Substitutions in a minibinder against a CarD-like protein

The target is a CarD-like/TRCF RNAP-interacting domain-containing protein from Bacillota, possibly a single domain of it.

Target sequence: MNKPSKSKEEKKDAPQFPTYKGKPLVRCGDVIYYGSMRDKYVIKLEIKSKKRVLDMDVADKVTIQLMYTDPDIRSRKQIVKSSIKDGLYLAMDIADAWLERALAE

Starting binder sequence: NPQLSIEELMFLAFYLINEFESKLDKTKDKAEKKRLKAKIKELRKLIKALLKQDDPNSEEVKAIQKEILEIYAEWKEEEAQ

This is the structural model for those sequences.
Amino acid sequence: MNKPSKSKEEKKDAPQFPTYKGKPLVRCGDVIYYGSMRDKYVIKLEIKSKKRVLDMDVADKVTIQLMYTDPDIRSRKQIVKSSIKDGLYLAMDIADAWLERALAE
Amino acid sequence: NPQLSIEELMFLAFYLINEFESKLDKTKDKAEKKRLKAKIKELRKLIKALLKQDDPNSEEVKAIQKEILEIYAEWKEEEAQ
């Protein structure tokens, strides 16, 4: 089911499930997960700051984390590498490259 | 509620684990720590169960989705307070 929800509760706080470059995303507010939980690694993106451009808030600082998917590893120990980038598009492009390299091993 | 894919459900559960572990690191109250650890343990079991599933429309996956969405809604209400 790919249609956005239109209910009041679902519109504001509901998770969103778009795709990016043919791979699924889960977006929960300012946190985005990208990749597959069946693989060894996934990407976590977190929007850390926003800036106003015209009358919209857009992502400014975005943290990228490459993470192990093993659910029995504590979240802090799941982080393989981390970086901060300016803007969501740059962060997603770099995150995709990190993920492809990590999964090619 | 629309039926989520197995992958979407695993990501949502993984998100909740991460958020609860962040909260656990900040919490000093023993009862709250115990509650958060139990939620994390349950969500880990749900991810492991989902890894064994291939039909998002099975009754098992539907039950898991209901449980994850209830935990998510409960957490969003807690964060709004």

All structures and binding changes described here are computational predictions, not experimental observations.

The first step is Phe11Trp, in the binder's first helix, where Phe11 nestles among the target's Val26, Tyr33, Tyr34, Gly35, Met37 and Val42. The substitution is expected to reduce affinity sharply. The variant cannot be placed on the target with confidence, so its contacts are unknown. Tryptophan is probably too bulky for a site that already fits closely around phenylalanine. The starting design remains the running best.

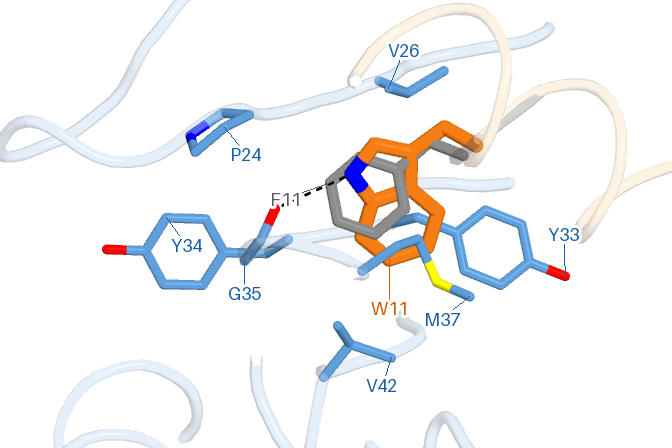
Phe11Trp near the target's Val26, Tyr33, Met37 and Val42, with the old side chain gray, the new one orange and target residues blue. Here and below, any dashes link polar atoms that lie close in one sampled model; the text follows the consensus of the predictions, so the two can differ.

Next come Glu19Leu in the first helix and Ile47Glu in the second. Glu19 has no lasting contact with the target, while Ile47 rests against the target's Pro71. A large reduction in affinity is expected, and the pair is dropped. Again no reliable bound structure emerges. A carboxylate would be a poor partner for proline's nonpolar ring, but the loss of the charged Glu19 could also contribute.

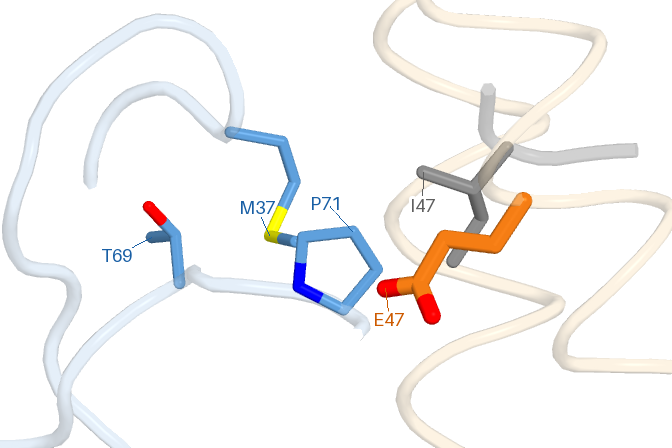
Ile47Glu with the target's Met37, Thr69 and Pro71.

Tyr72Phe removes a hydroxyl group in the third helix, where Tyr72 hydrogen-bonds to the backbone of the target's Asp13 and touches its Pro15. Affinity is expected to stay about the same, so tyrosine is retained. Phe72 keeps the Pro15 contact without the hydrogen bond, suggesting that this bond is worth little. Elsewhere, the binder's Glu7 trades contact with the target's Met37 for a salt bridge to its Arg38.

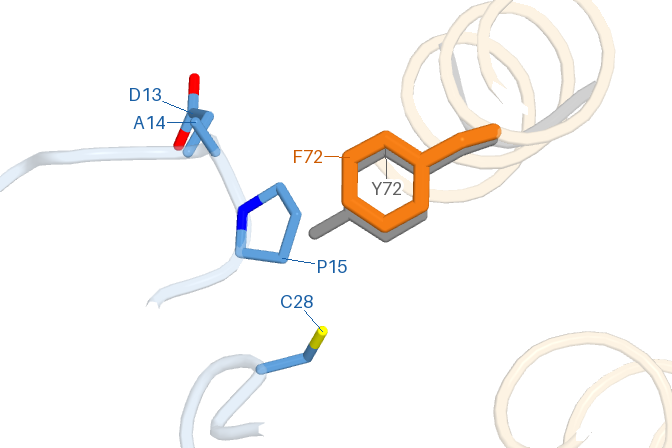
Tyr72Phe with the target's Asp13, Ala14 and Pro15.

Tyr15Pro and Asn18His both fall in the first helix. Tyr15 lies across the target's strand residues Cys28, Val31 and Tyr33, and Asn18 hydrogen-bonds to the target's Ser75. Together they are expected to reduce affinity greatly, and neither is kept. The binding mode becomes uncertain. Proline is the likelier cause, since it lacks the backbone NH that a helix needs and replaces a broad ring, although His18 is not tested separately.

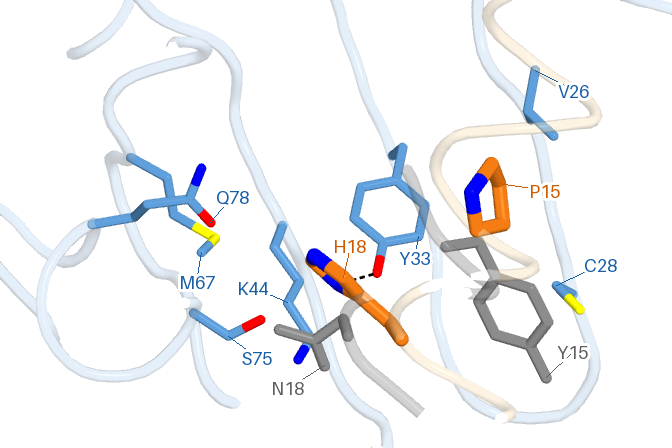
Tyr15Pro and Asn18His with the target's Cys28, Tyr33, Lys44 and Ser75.

The following step combines Pro2Ile, in the N-terminal loop, with Tyr15Ile. Pro2 makes no consistent target contact, and Tyr15 covers the target's Cys28, Val31 and Tyr33. This pair is expected to reduce affinity and is set aside. Ile2 reaches the target's Ala14, while Ile15 keeps Tyr33 and gains Val26 but leaves Cys28 and Val31. The binder's Phe11 picks up the target's Phe17 and Pro24, and Glu7 shifts from the target's Met37 toward Arg38. A short, branched side chain may cover the strands less well than a flat ring, letting the helix settle differently.

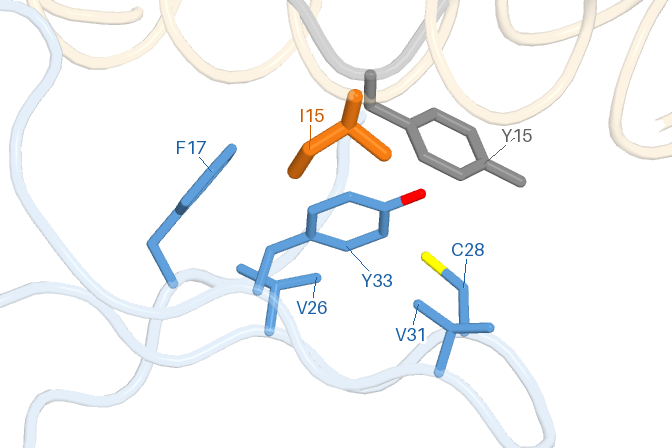
Tyr15Ile with the target's Val26, Cys28, Val31 and Tyr33.

Phe14Tyr and Arg44Asn alter the first and second helices. Phe14 sits against the target's Tyr33, Met37 and Gln78, while Arg44 touches the target's Pro71 and hydrogen-bonds to its backbone. The expected result is a steep reduction in affinity, so the starting design stays. No dependable complex is predicted. The added hydroxyl may be hard to accommodate at position 14, or asparagine may be too short to reach Pro71, and the pairing cannot distinguish these explanations.

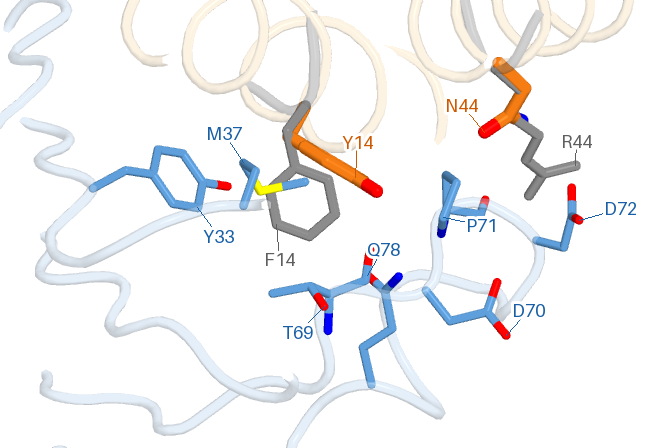
Phe14Tyr and Arg44Asn laid onto the earlier design's pose, with the target's Tyr33, Met37, Pro71 and Gln78.

Arg44Lys changes the same second-helix arginine, with its hydrogen bond and side-chain contact at the target's Pro71. Little change in affinity is expected, and arginine stays. Lys44 still leans on Pro71 but makes no hydrogen bond, while the binder's Lys48 loses Pro71 and Tyr72 gains the target's Ala14. A long, positively charged side chain seems sufficient here.

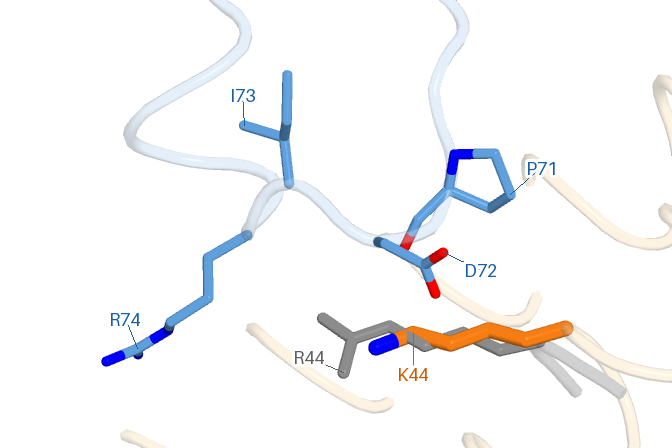
Arg44Lys with the target's Pro71, Asp72, Ile73 and Arg74.

Glu7Gln and Tyr15His return to the first helix. Glu7 touches the target's loop residues Ser36 and Met37, hydrogen-bonding to Ser36 and the Met37 backbone, and Tyr15 spans the target's Cys28, Val31 and Tyr33. The pair is expected to enhance affinity greatly and becomes the running best. Gln7 keeps both hydrogen bonds, though with less contact against Met37. His15 preserves tyrosine's contacts and adds a hydrogen bond to Tyr33, and the binder's Ser5 now meets the target's Phe17. Histidine plausibly combines ring coverage with a well-placed polar atom, while glutamine hydrogen-bonds without the cost of partly burying a charge. Neither can be credited alone.

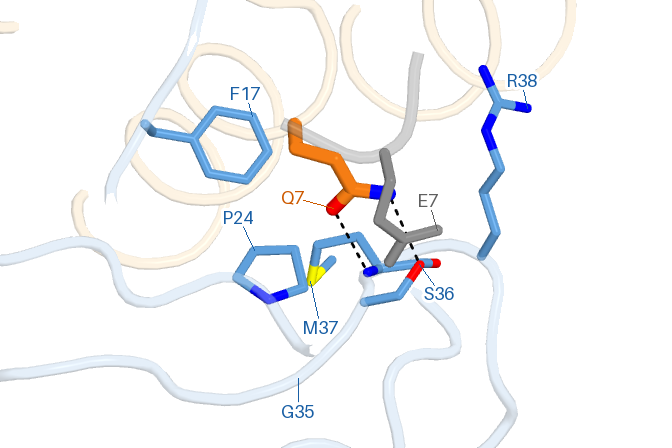
Glu7Gln with the target's Pro24, Gly35, Ser36, Met37 and Arg38.

On this new background, Leu50Gly and Leu51Tyr change the second helix. Leu50 only grazes the target's Arg38, whereas Leu51 lies against it and hydrogen-bonds to it through the binder's backbone. Affinity is expected to be much reduced, and both leucines stay. Gly50 remains marginally near Arg38. Tyr51 keeps the backbone bond and adds a bond to the target's Met37 backbone, but loses the close fit against Arg38. That loss, or glycine's tendency to destabilize helices, may outweigh the extra bond.

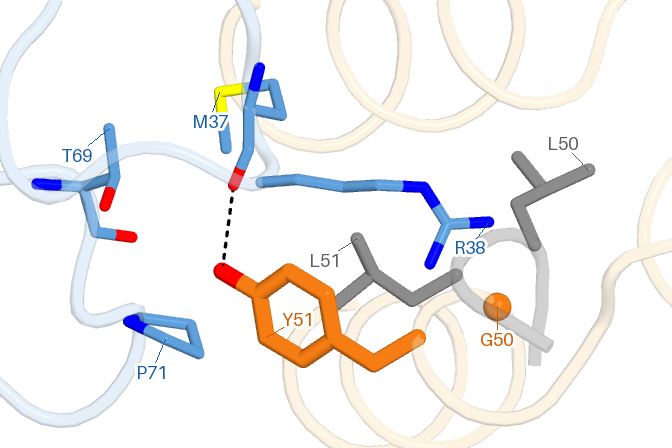
Leu50Gly and Leu51Tyr with the target's Met37, Arg38, Thr69 and Pro71.

Asn18Gln lengthens by one methylene the first-helix amide that hydrogen-bonds to the target's Ser75. It is expected to enhance affinity and joins the running best. Gln18 gives up Ser75, hydrogen-bonds instead to the target's Tyr33 and Lys44, and touches Lys44 and Met67. The binder's Glu21 also loses some contact with Ser75. This substitution is made alone, so the gain belongs to it, probably because the extra reach brings the amide to partners on the target's strands.

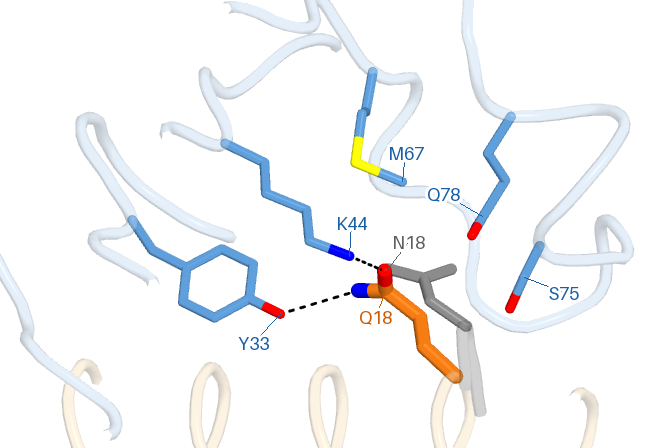
Asn18Gln with the target's Tyr33, Lys44, Met67 and Ser75.

The next step pairs Glu8Gln in the first helix with Tyr72Lys in the third. In the running best, Glu8 touches the target's Val26, and Tyr72 no longer has a persistent target contact. Enhanced affinity is expected, and both are carried forward. Gln8 contacts the target's Phe17 as well as Val26, while Lys72 makes no regular contact. A neutral amide may suit those hydrophobic neighbors better than a carboxylate, though Lys72 could act indirectly through charge or helix stability.

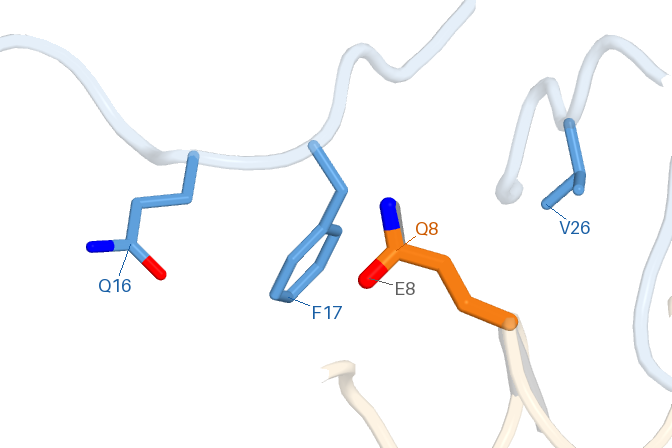
Glu8Gln with the target's Gln16, Phe17 and Val26.

Asp54Glu lengthens an acidic residue in the loop after the second helix, where it has no stable contact with the target. The expected affinity is essentially unchanged, and Asp54 stays. Glu54 finds no partner either, as seems reasonable for a conservative substitution outside the interface.

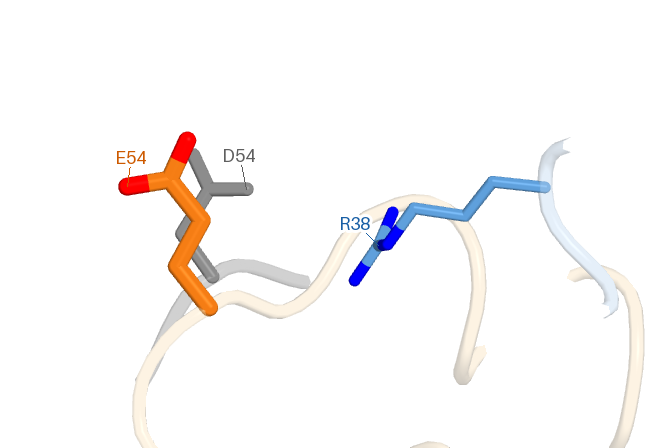
Asp54Glu with the target's Arg38.

Gln3Asn and Gln8Arg follow. Gln3, in the N-terminal loop, just brushes the target's Gln16, and Gln8 lies against the target's Phe17 and Val26. No appreciable change in affinity is expected, so the running best stands. Asn3 has no sustained contact, Arg8 only skims the target's Pro18 and Val26, and the binder's Ser5 loses Phe17. The contacts do not explain why these losses cost so little, but they caution against treating the fit at position 8 as essential.

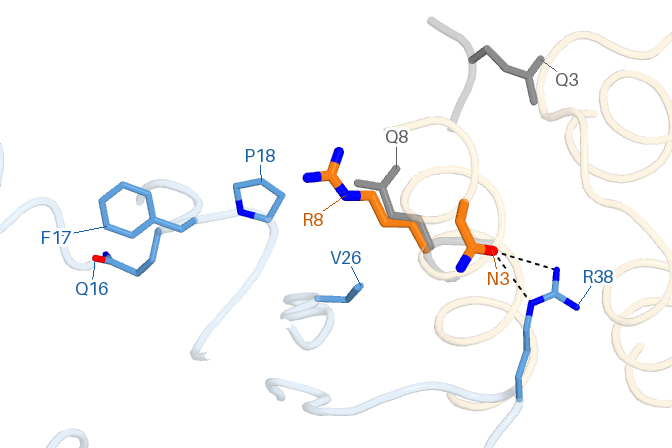
Gln3Asn and Gln8Arg with the target's Gln16, Phe17, Pro18 and Val26.

Gln8Ala and Ile47Lys replace the glutamine beside the target's Phe17 and Val26 and the isoleucine on its Pro71. They are expected to reduce affinity and are not kept. Ala8 retains only Phe17. Lys47 leaves Pro71, touching the target's Met37 and hydrogen-bonding to its Thr69 backbone. The binder's Phe14 gains the target's Val42, but the binder's Arg44 comes close to the like-charged Arg74 of the target. Since position 8 tolerates arginine, the lost Pro71 contact and the repulsion are plausible causes, though alanine may share responsibility.

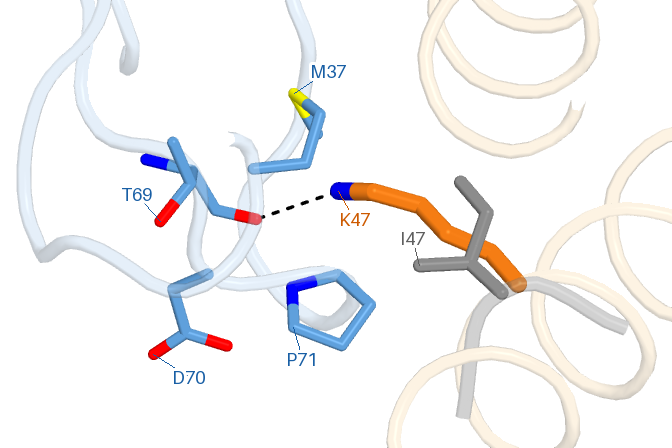
Ile47Lys with the target's Met37, Thr69, Asp70 and Pro71.

Lys48Asn and Gln53Leu affect the second helix and the loop beyond it. Lys48 touches the target's Pro71 and forms a salt bridge with its Asp72, while Gln53 uses its backbone to hydrogen-bond to the target's Arg38. Affinity is expected to hold roughly level, and neither is adopted. Asn48 hydrogen-bonds to Asp72, and Leu53 keeps the backbone bond, which requires no particular side chain. The binder's Arg44 gains a bond to the target's Ile73 backbone, while Glu21 loses a salt bridge to the target's Arg74. These exchanges may roughly cancel.

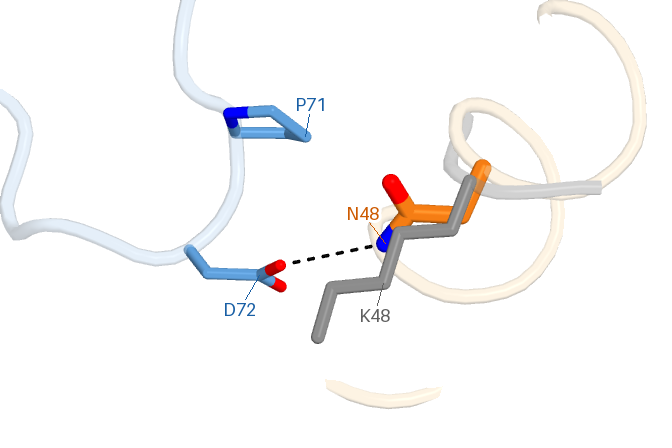
Lys48Asn with the target's Pro71 and Asp72.

Asp25Glu extends a first-helix carboxylate that forms salt bridges with the target's Arg74 and Arg76. Much the same affinity is expected, and aspartate stays. Glu25 pairs only with Arg76, and the binder's Glu21 also loses Arg74. Exposed salt bridges compete with water, which may explain why those to Arg74 appear dispensable.

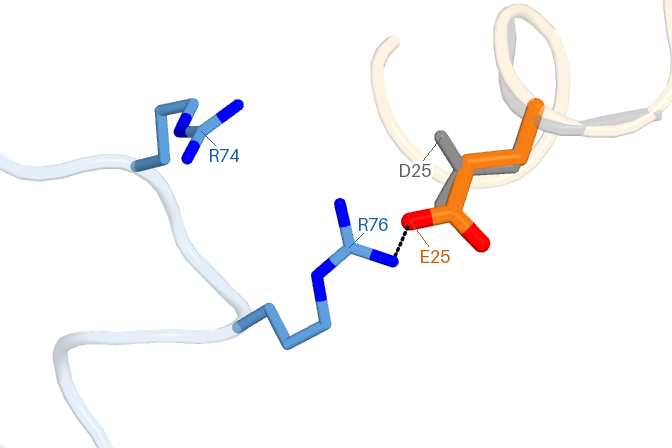
Asp25Glu with the target's Arg74 and Arg76.

Gln7Asn and Phe11Glu both change the first helix. Gln7 touches the target's Pro24 and Ser36 and hydrogen-bonds to Ser36 and the Met37 backbone, while Phe11 sits among the target's Val26, Tyr33, Gly35, Met37 and Val42. The pair is expected to reduce affinity substantially and is discarded. Asn7 bonds to the Gly35 and Met37 backbones but loses Pro24 and the Ser36 hydrogen bond. Glu11 stays beside Val26, Tyr33 and Met37 but leaves Gly35 and Val42. Placing a charge in this largely nonpolar site is probably costly, although the shorter Asn7 may add to the penalty.

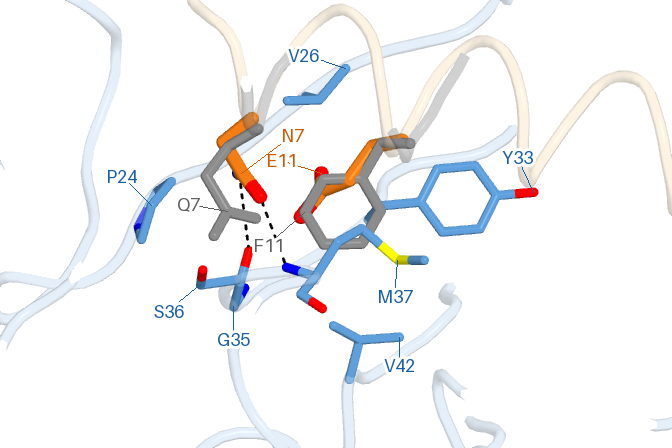
Gln7Asn and Phe11Glu with the target's Val26, Tyr33, Gly35, Ser36, Met37 and Val42.

The best design overall carries Glu7Gln, Glu8Gln, Tyr15His, Asn18Gln and Tyr72Lys. Its interface is confidently predicted, and it is expected to have greatly enhanced affinity relative to the starting design.

Final binder sequence: NPQLSIQQLMFLAFHLIQEFESKLDKTKDKAEKKRLKAKIKELRKLIKALLKQDDPNSEEVKAIQKEILEIKAEWKEEEAQ

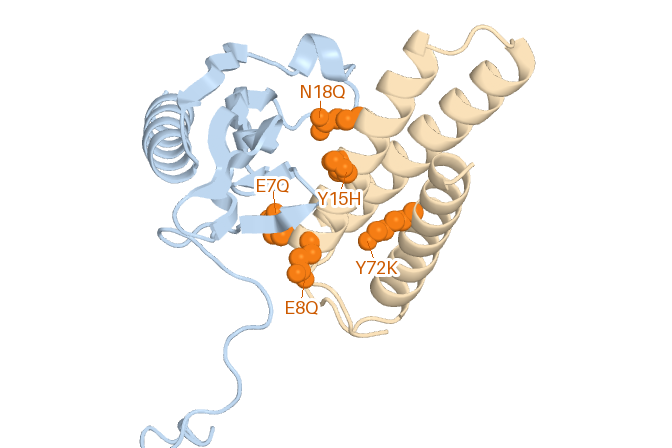
The whole final complex, with the target pale blue, the binder pale orange and side chains that differ from the start as orange spheres.

The predictions favor a binder whose first helix carries most of the interface, gathered around the target's Tyr33 and Met37. They favor phenylalanine at binder position 11, and every improved design also retains Phe14. Around this nonpolar center they prefer side chains that can hydrogen-bond without a full charge: histidine at 15 and glutamine at 18, both bonding to the target's Tyr33, and glutamine at 7 beside its Ser36 and Met37. Of these, only Gln18 is shown to help by itself. Glutamine also suits position 8, though less uniquely.

On the second helix, the predictions favor keeping hydrophobic Ile47 against the target's Pro71, Leu51 against its Arg38, and a long basic residue at 44. Acidic residues at binder positions 21 and 25 face the target's Arg74 and Arg76, but individual salt bridges appear negotiable, as do the side chains at 48, 53 and 54. The clearest thing to avoid is extra bulk at 11. Paired substitutions also argue, less directly, against charge at 11 or 47, proline or isoleucine at 15, tyrosine at 14 with asparagine at 44, and glycine at 50 with tyrosine at 51.